Interviewer: Which surface does this nanobody cover on its target, an exonuclease domain-containing protein from Pseudomonadota?

The target is: MPLPVIIDIEASGFGRGSYPVEIGYFAPDGESYCTLILPEPGWTHWDSSAEKVHGITREVLASHGKPAAEVCLALNRSLHGKKVYCDGWAHDYVWLAVMYDAVGLIPSFQLKDLRELLSDCSKSLWHPTRALIETRHAMRRHRASGDARILAETLLETTRQCGGDLQI

The starting binder is: EVQLVESGGGLVQTGGSLRLSCTASGSISSFLIMGWYRQVPGTQYELVAGIANNGDTNYEDSVKGRFTISRDNAKNTLYLQMNSLKPEDTGMYYCAGTLRGENRRSWGQGTQVTVSS

A model of the two together, with the target as the first chain:
Amino acid sequence: MPLPVIIDIEASGFGRGSYPVEIGYFAPDGESYCTLILPEPGWTHWDSSAEKVHGITREVLASHGKPAAEVCLALNRSLHGKKVYCDGWAHDYVWLAVMYDAVGLIPSFQLKDLRELLSDCSKSLWHPTRALIETRHAMRRHRASGDARILAETLLETTRQCGGDLQI
Amino acid sequence: EVQLVESGGGLVQTGGSLRLSCTASGSISSFLIMGWYRQVPGTQYELVAGIANNGDTNYEDSVKGRFTISRDNAKNTLYLQMNSLKPEDTGMYYCAGTLRGENRRSWGQGTQVTVSS
């Protein structure tokens, strides 16, 4: 059963002026990608409660973030023409748009809701299965690529338990 | 502050149809995403149907094929066409959306849909 490409985005917080700070994906071949995003000029929003969740400081972004234009071009090259699935479609679409608008580019891929791939059976098993997989990996949910991997494994396991195949 | 006002709810028989409308105080074309949400008993709002500014749509599985979301920029209105209604579609339906440059949803006050058997 082929895994879909799953993407996850961490942000400066919620609210007016928020922007993505980390983006990562997990691909069907098991390859992962993750990058911090250097804030564009004028991206000054910062929510300390969001920082406590994702663990990314403004200093780390300034020191290790890649320019947003470089990130957008890399995503477009890697994901061109693909359907890319996410857990929070409405929020992730907005954060993706914030980044691409700032640099005058357009995504070359389509963002889809991961729930589109879930049967009713898979939906009912989702939360306990995700929790088990998080425990099995002994992961903290601090990085976008790690969260994307957990989502991919949860999708795979719930699909197996429910006896179906992914419809991509 | 953007305001969203829903209308079109009501009482309808199983198998019937309703069309919900949501009018925005600002230009609807400025929204990156708009959608219809219904309140799940207990606490949470669930996205029933969403539409992005690029035209992509997202539907809850239980309403696919029966509900259609659309935008009319000239009328500054978001629609939800609800066909083949079932008693389980009963609930309070809210229009919500996110303007470009914001990452916070603006919510309407809701409109009641009741489907009788």

Designer: Mainly a helical patch. Numbering each chain sequentially, binder Leu32, Ile33, Ala52, Thr98 and Asn103 together cover target Trp89, Ala90, Tyr93, Val94 and Ala97, with polar contacts alongside. Every structure and binding effect here is computed rather than measured.

Interviewer: True or false: I33T/A52M/G101R binds less tightly than the starting design.

Designer: True, far less tightly in the prediction. Binder Ile33 and Ala52 originally rest against target Trp89, while Gly101 has no steady partner. The mutant has no reliable placement, so disturbed packing is only an inference.

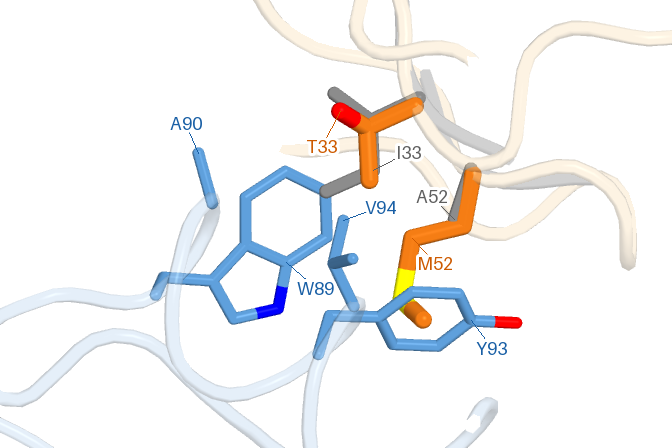
I33T and A52M are overlaid on the earlier pose near target Trp89, with old side chains gray, new ones orange and target residues blue. Only one of the repeated predictions is pictured each time, with dashes for its possible hydrogen bonds; the description keeps to bonds found in a majority of the models.

Interviewer: Could I33L/E102Q/N103F cost the binder some grip?

Designer: Yes, the predicted grip loosens. Binder Asn103 starts against target Val94, and Glu102 grazes target Gly15 and Arg16. Phenylalanine may be too bulky there, but the new contacts are uncertain.

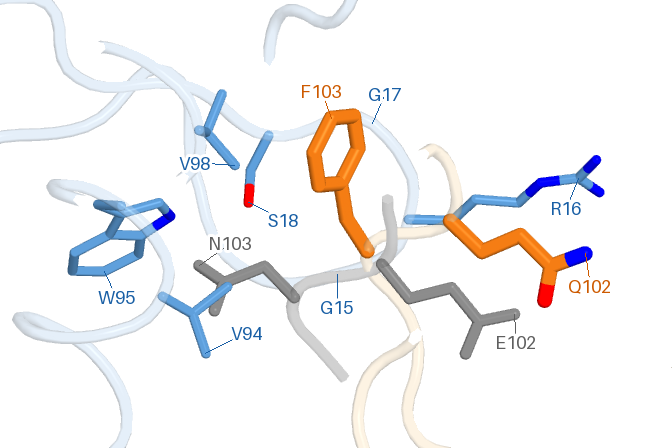
N103F and E102Q appear with target Gly15, Arg16 and Val94.

Interviewer: How does I33L/N58K/N103T alter the interaction?

Designer: The computed interaction is diminished, with no dependable structure. Binder Asn58 normally hydrogen-bonds to target Asp113 and lies against Trp89. Lysine may be too long for that fit, despite its complementary charge.

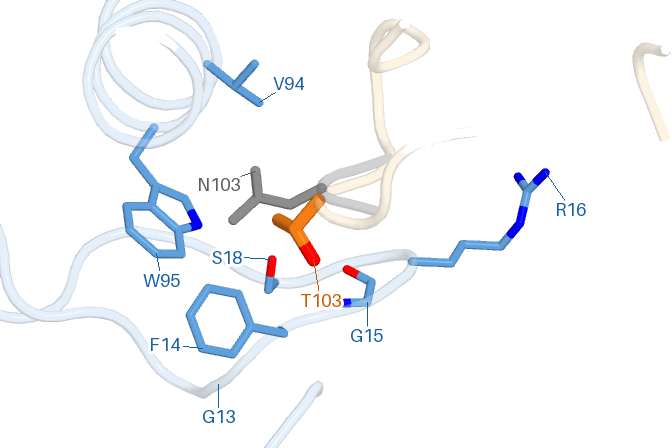
N103T is overlaid on the earlier pose near target Gly15, Ser18 and Val94.

Interviewer: Is I33L/N103S/R105K worse at binding?

Designer: No, predicted binding is comparable, so the start remains the working design. Binder Leu33 adds packing against target Val94, Ser103 trades Val94 for hydrogen bonds to target Ser18, and Lys105, like the arginine, only brushes target His91. Gains and losses may cancel.

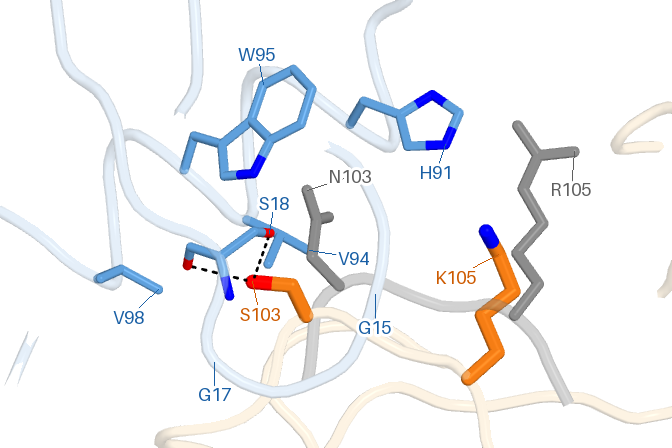
N103S and R105K appear with target Ser18, His91 and Val94.

Interviewer: Is I33V/G50L/N103W an improvement?

Designer: No, it is predicted to be a large step backward, with no clear binding position. Binder Gly50 sits just beside target Trp89, and Asn103 against target Val94. Much larger replacements could crowd both sites.

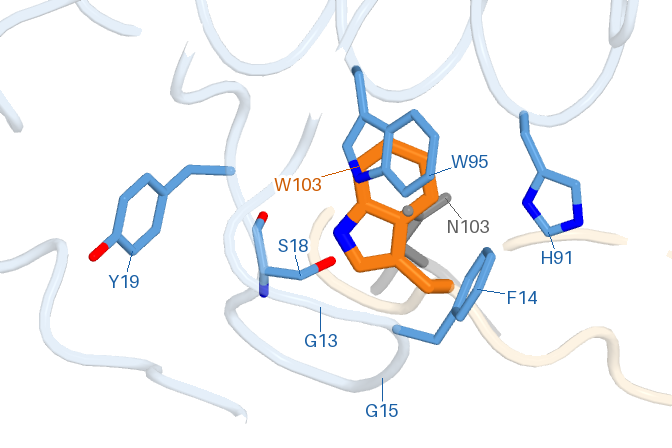
N103W is overlaid on the earlier pose near target Ser18, His91 and Trp95.

Interviewer: True or false: G50A/D56E/R100K weakens binding.

Designer: True, and greatly, as modelled. Binder Asp56 ordinarily hydrogen-bonds to target Gln110, and Arg100 forms a salt bridge with target Asp101. The charges are preserved, suggesting trouble with reach or crowding, though the mutant's geometry is unresolved.

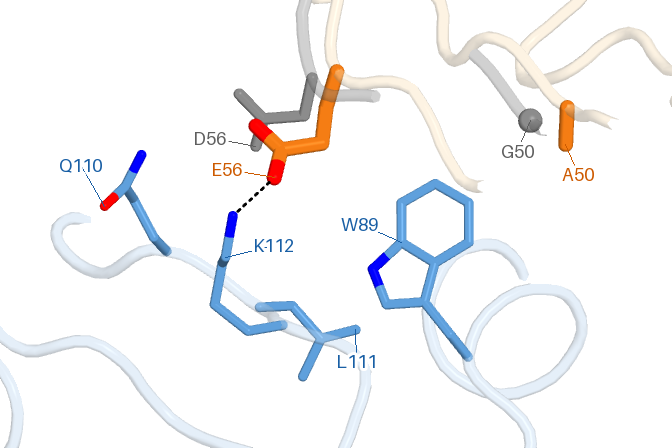
D56E and G50A appear with target Trp89 and Gln110.

Interviewer: Could L32V/N103T/R104G loosen the grip?

Designer: No, the predicted grip tightens, and this becomes the working design. Binder Thr103 keeps target Val94, adds Val98, and hydrogen-bonds to Ser18 and the backbone of Gly15, Gly17 and Ser18. Its hydroxyl and methyl groups seem suited to this junction of loop and hydrophobic helix. Binder Val32 retains target Ala97 and exchanges Val94 for Tyr93, while Gly104 only skims the loop. Removing arginine may ease repulsion from target Arg16, but no mutation earns sole credit.

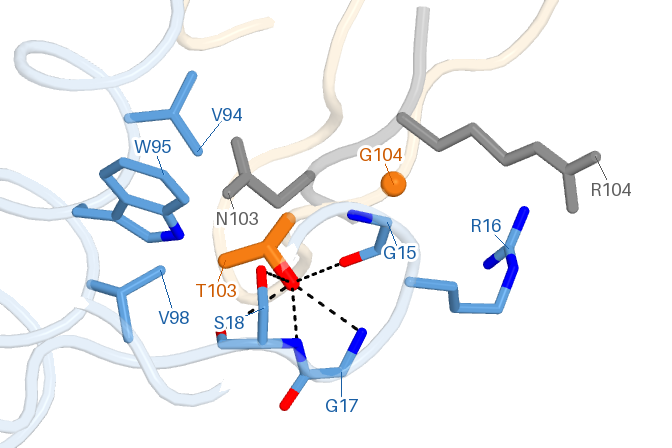
N103T and R104G appear with target Gly15 through Ser18, Val94 and Val98.

Interviewer: What does N53S/G104R/R105K do to the interaction?

Designer: It is sharply diminished in the prediction. In the working design, binder Asn53 and Arg105 hydrogen-bond to target Tyr93 and His91 respectively. Serine may fall short and Arg104 may repel target Arg16, but no trustworthy structure confirms either.

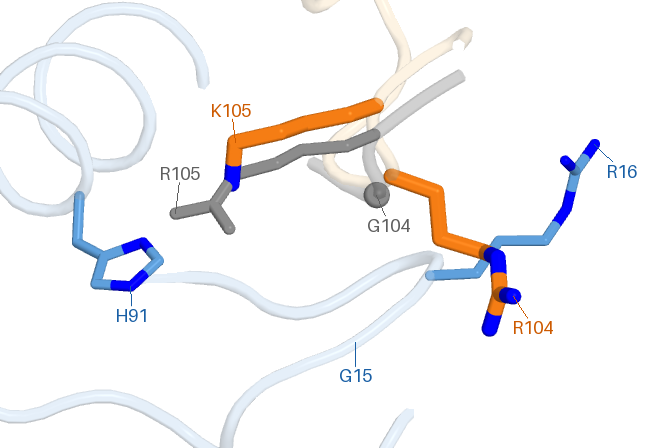
G104R and R105K appear with target Gly15, Arg16 and His91.

Interviewer: Is T98V/T103F/G104R worse than the working design?

Designer: Yes, it is computed to be far worse, and its placement is uncertain. Valine could plausibly preserve binder Thr98's packing against target Val94, but phenylalanine lacks the hydroxyl that Thr103 offers the target loop.

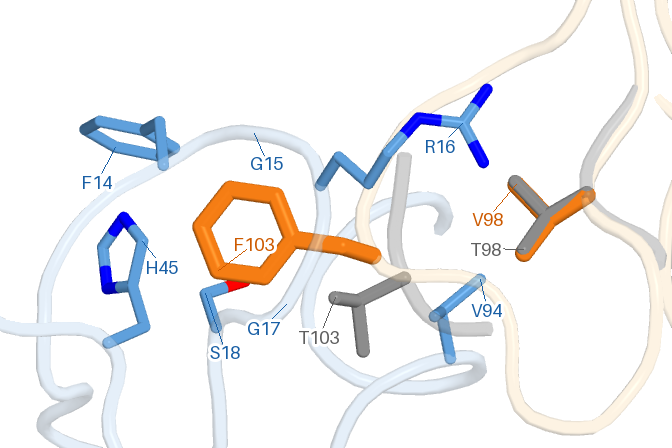
T103F and T98V are overlaid on the earlier pose near target Ser18 and Val94.

Interviewer: Does I33T/T103D/G104F improve binding?

Designer: No, expected binding falls steeply. Lacking a settled structure, I can only infer that binder Thr33 covers target Trp89 and Ala90 less well than isoleucine, and that Asp103 brings charge too near target Val94 and Val98.

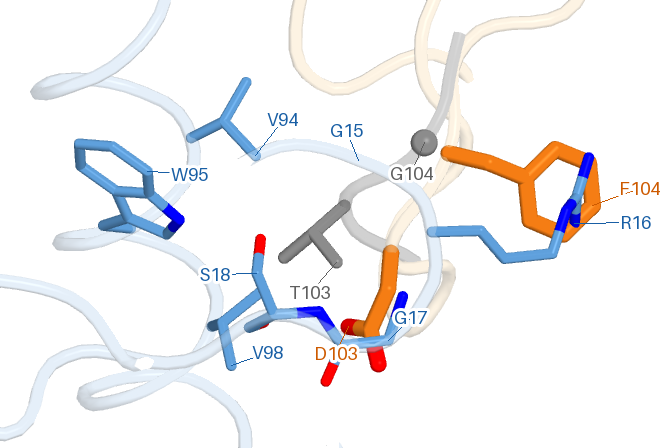
T103D and G104F are overlaid on the earlier pose near target Arg16, Ser18 and Val98.

Interviewer: True or false: G50V/N54F/D56V binds less tightly.

Designer: True, by a wide predicted margin, with the new contacts unclear. Valine's side chain cannot replace binder Asp56's hydrogen bond to target Gln110. Binder Gly50 and Asn54 only graze target Trp89 and Tyr93, but light contact need not mean spare room.

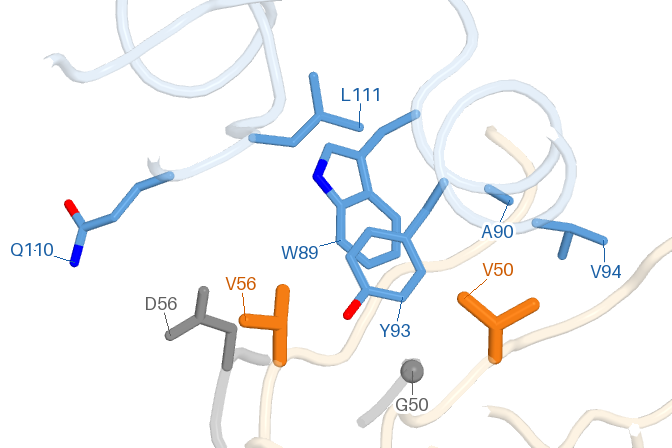
D56V and G50V appear with target Trp89, Tyr93 and Gln110.

Interviewer: Could D56L/T98N/G104N cost some grip?

Designer: Yes, the modelled grip loosens greatly, leaving no reliable arrangement. Binder Leu56 presumably forfeits the hydrogen bond to target Gln110, and Asn98 may suit hydrophobic target Val94 less than threonine does.

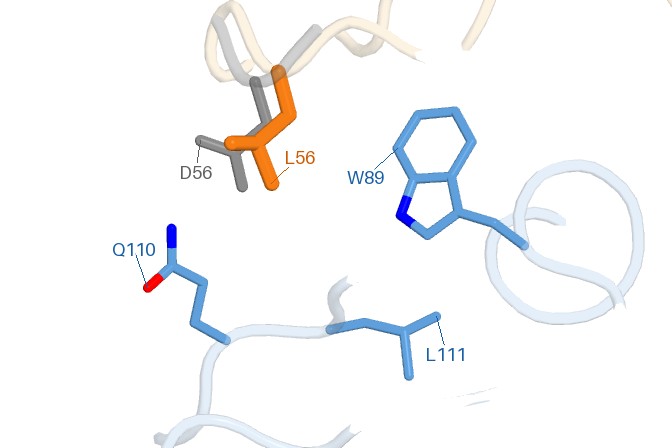
D56L appears with target Trp89, Gln110 and Leu111.

Interviewer: How does V32W/I33R/N58S change the interaction?

Designer: The predicted interaction is much diminished, and its geometry is doubtful. Binder Val32 and Ile33 normally cover the hydrophobic patch, where bulk and charge probably fit poorly. Serine may also miss Asn58's partner, target Asp113.

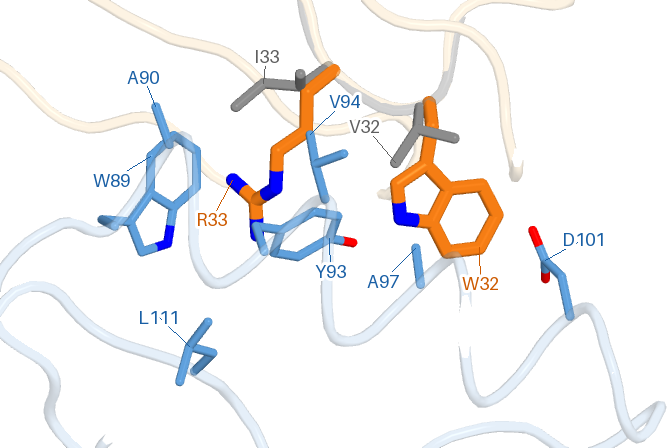
V32W and I33R are overlaid on the earlier pose near target Trp89, Tyr93 and Ala97.

Interviewer: Is N53M/D56S/G104E worse at binding?

Designer: Yes, far worse by prediction. Binder positions 53 and 56 lose their hydrogen bonds to target Tyr93 and Gln110, and Thr103 leaves target Val98. Binder Glu104 now bonds to the backbone of target Arg16, and Asn54 to target Tyr93, apparently without compensating.

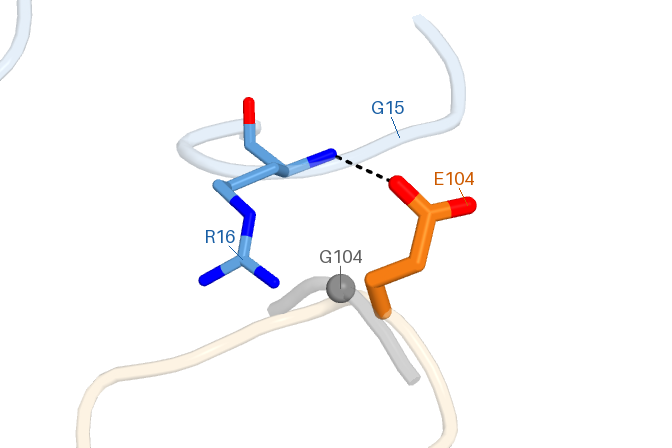
G104E appears with target Gly15 and Arg16.

Interviewer: Is I33R/E102D/G104Y an improvement?

Designer: No, it is a large computed setback, without a convincing placement. In the working design, binder Glu102 forms a salt bridge with target Arg16, which the shorter aspartate might miss. Arg33 may again suit the hydrophobic patch poorly.

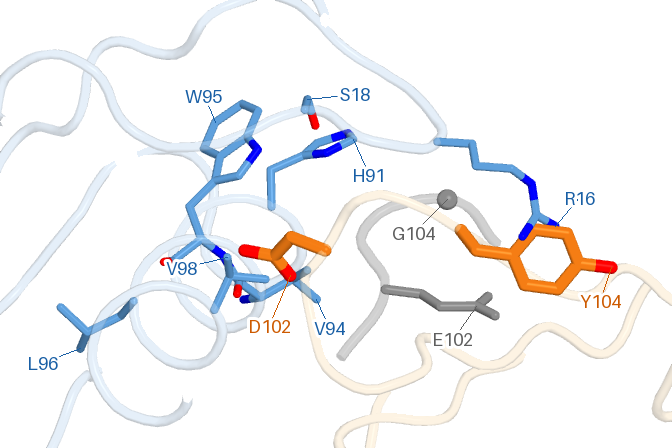
E102D and G104Y are overlaid on the earlier pose near target Arg16, Ser18 and His91.

Interviewer: True or false: I33L/N53D/R105K binds less tightly.

Designer: False; it is predicted to bind more tightly and becomes the working design. Binder Leu33 keeps target Trp89 and Ala90 and adds Val94. Asp53 preserves the hydrogen bond to target Tyr93, while Lys105 gives up arginine's bond to target His91. Fuller packing may help, but I33L and R105K also occur in the earlier, comparable mutant, so Asp53 or the changed background may matter.

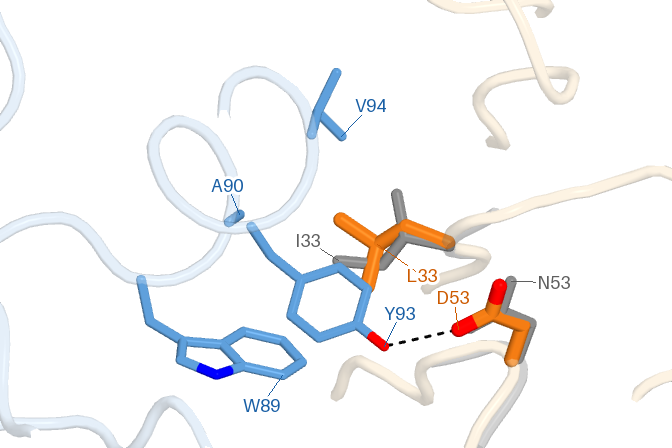
I33L and N53D appear with target Trp89, Ala90, Tyr93 and Val94.

Interviewer: Could D53Y/N58K/T103Y weaken the grip?

Designer: Yes, severely, according to the prediction. Binder Asp53, Asn58 and Thr103 hydrogen-bond to target Tyr93, Asp113 and the loop around Ser18. Larger side chains probably disrupt these fits, though the mutant cannot be placed with confidence.

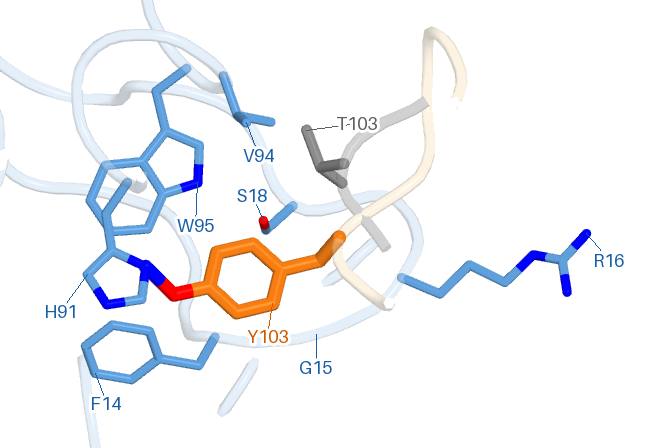
T103Y appears with target Gly15, Ser18 and Val94.

Interviewer: How does D56Y/N58H/G104R affect the interaction?

Designer: The modelled interaction is greatly diminished. Binder Tyr56 trades target Gln110 for contacts with Trp89, Lys112, Asp113 and Glu116, and His58 keeps asparagine's partners. However, binder Arg104 presses against the likewise positive target Arg16, and Thr103 loses a hydrogen bond to target Ser18. Those costs may outweigh the added contacts.

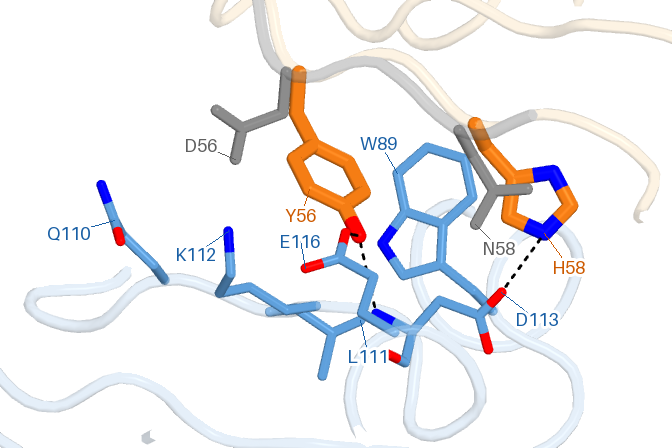
D56Y and N58H appear with target Trp89, Gln110, Asp113 and Glu116.

Interviewer: Which design comes out best overall?

Designer: The one carrying L32V/I33L/N53D/N103T/R104G/R105K, predicted to bind far better than the start, with a confidently modelled interface.

Its sequence is: EVQLVESGGGLVQTGGSLRLSCTASGSISSFVLMGWYRQVPGTQYELVAGIADNGDTNYEDSVKGRFTISRDNAKNTLYLQMNSLKPEDTGMYYCAGTLRGETGKSWGQGTQVTVSS

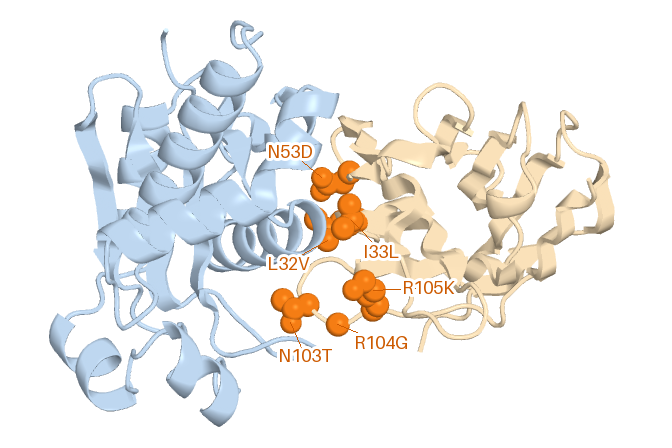
The final complex shows the target in pale blue and the binder in pale orange, with side chains changed from the start as orange spheres.

Interviewer: What does this target want from a binder?

Designer: The predictions favor modest side chains over the target's Trp89 to Ala97 patch: binder Val32, Leu33, Ala52 and Thr98. They also favor threonine at binder position 103, bridging loop and helix, with glycine beside it.

Around that center, they favor short hydrogen-bonding residues, with binder Asp53, Asp56 and Asn58 meeting target Tyr93, Gln110 and Asp113. Salt bridges join binder Arg100 to target Asp101, binder Glu102 to target Arg16, and binder Asp61 to target Arg115 and Lys123.

Because the mutations come in groups, the cautions are inferences. In the binder, the predictions argue against enlarging Gly50, placing polar or charged residues at 33, replacing Asp56 or Asn58, putting aromatics at 103, and returning positive charge to 104, beside target Arg16.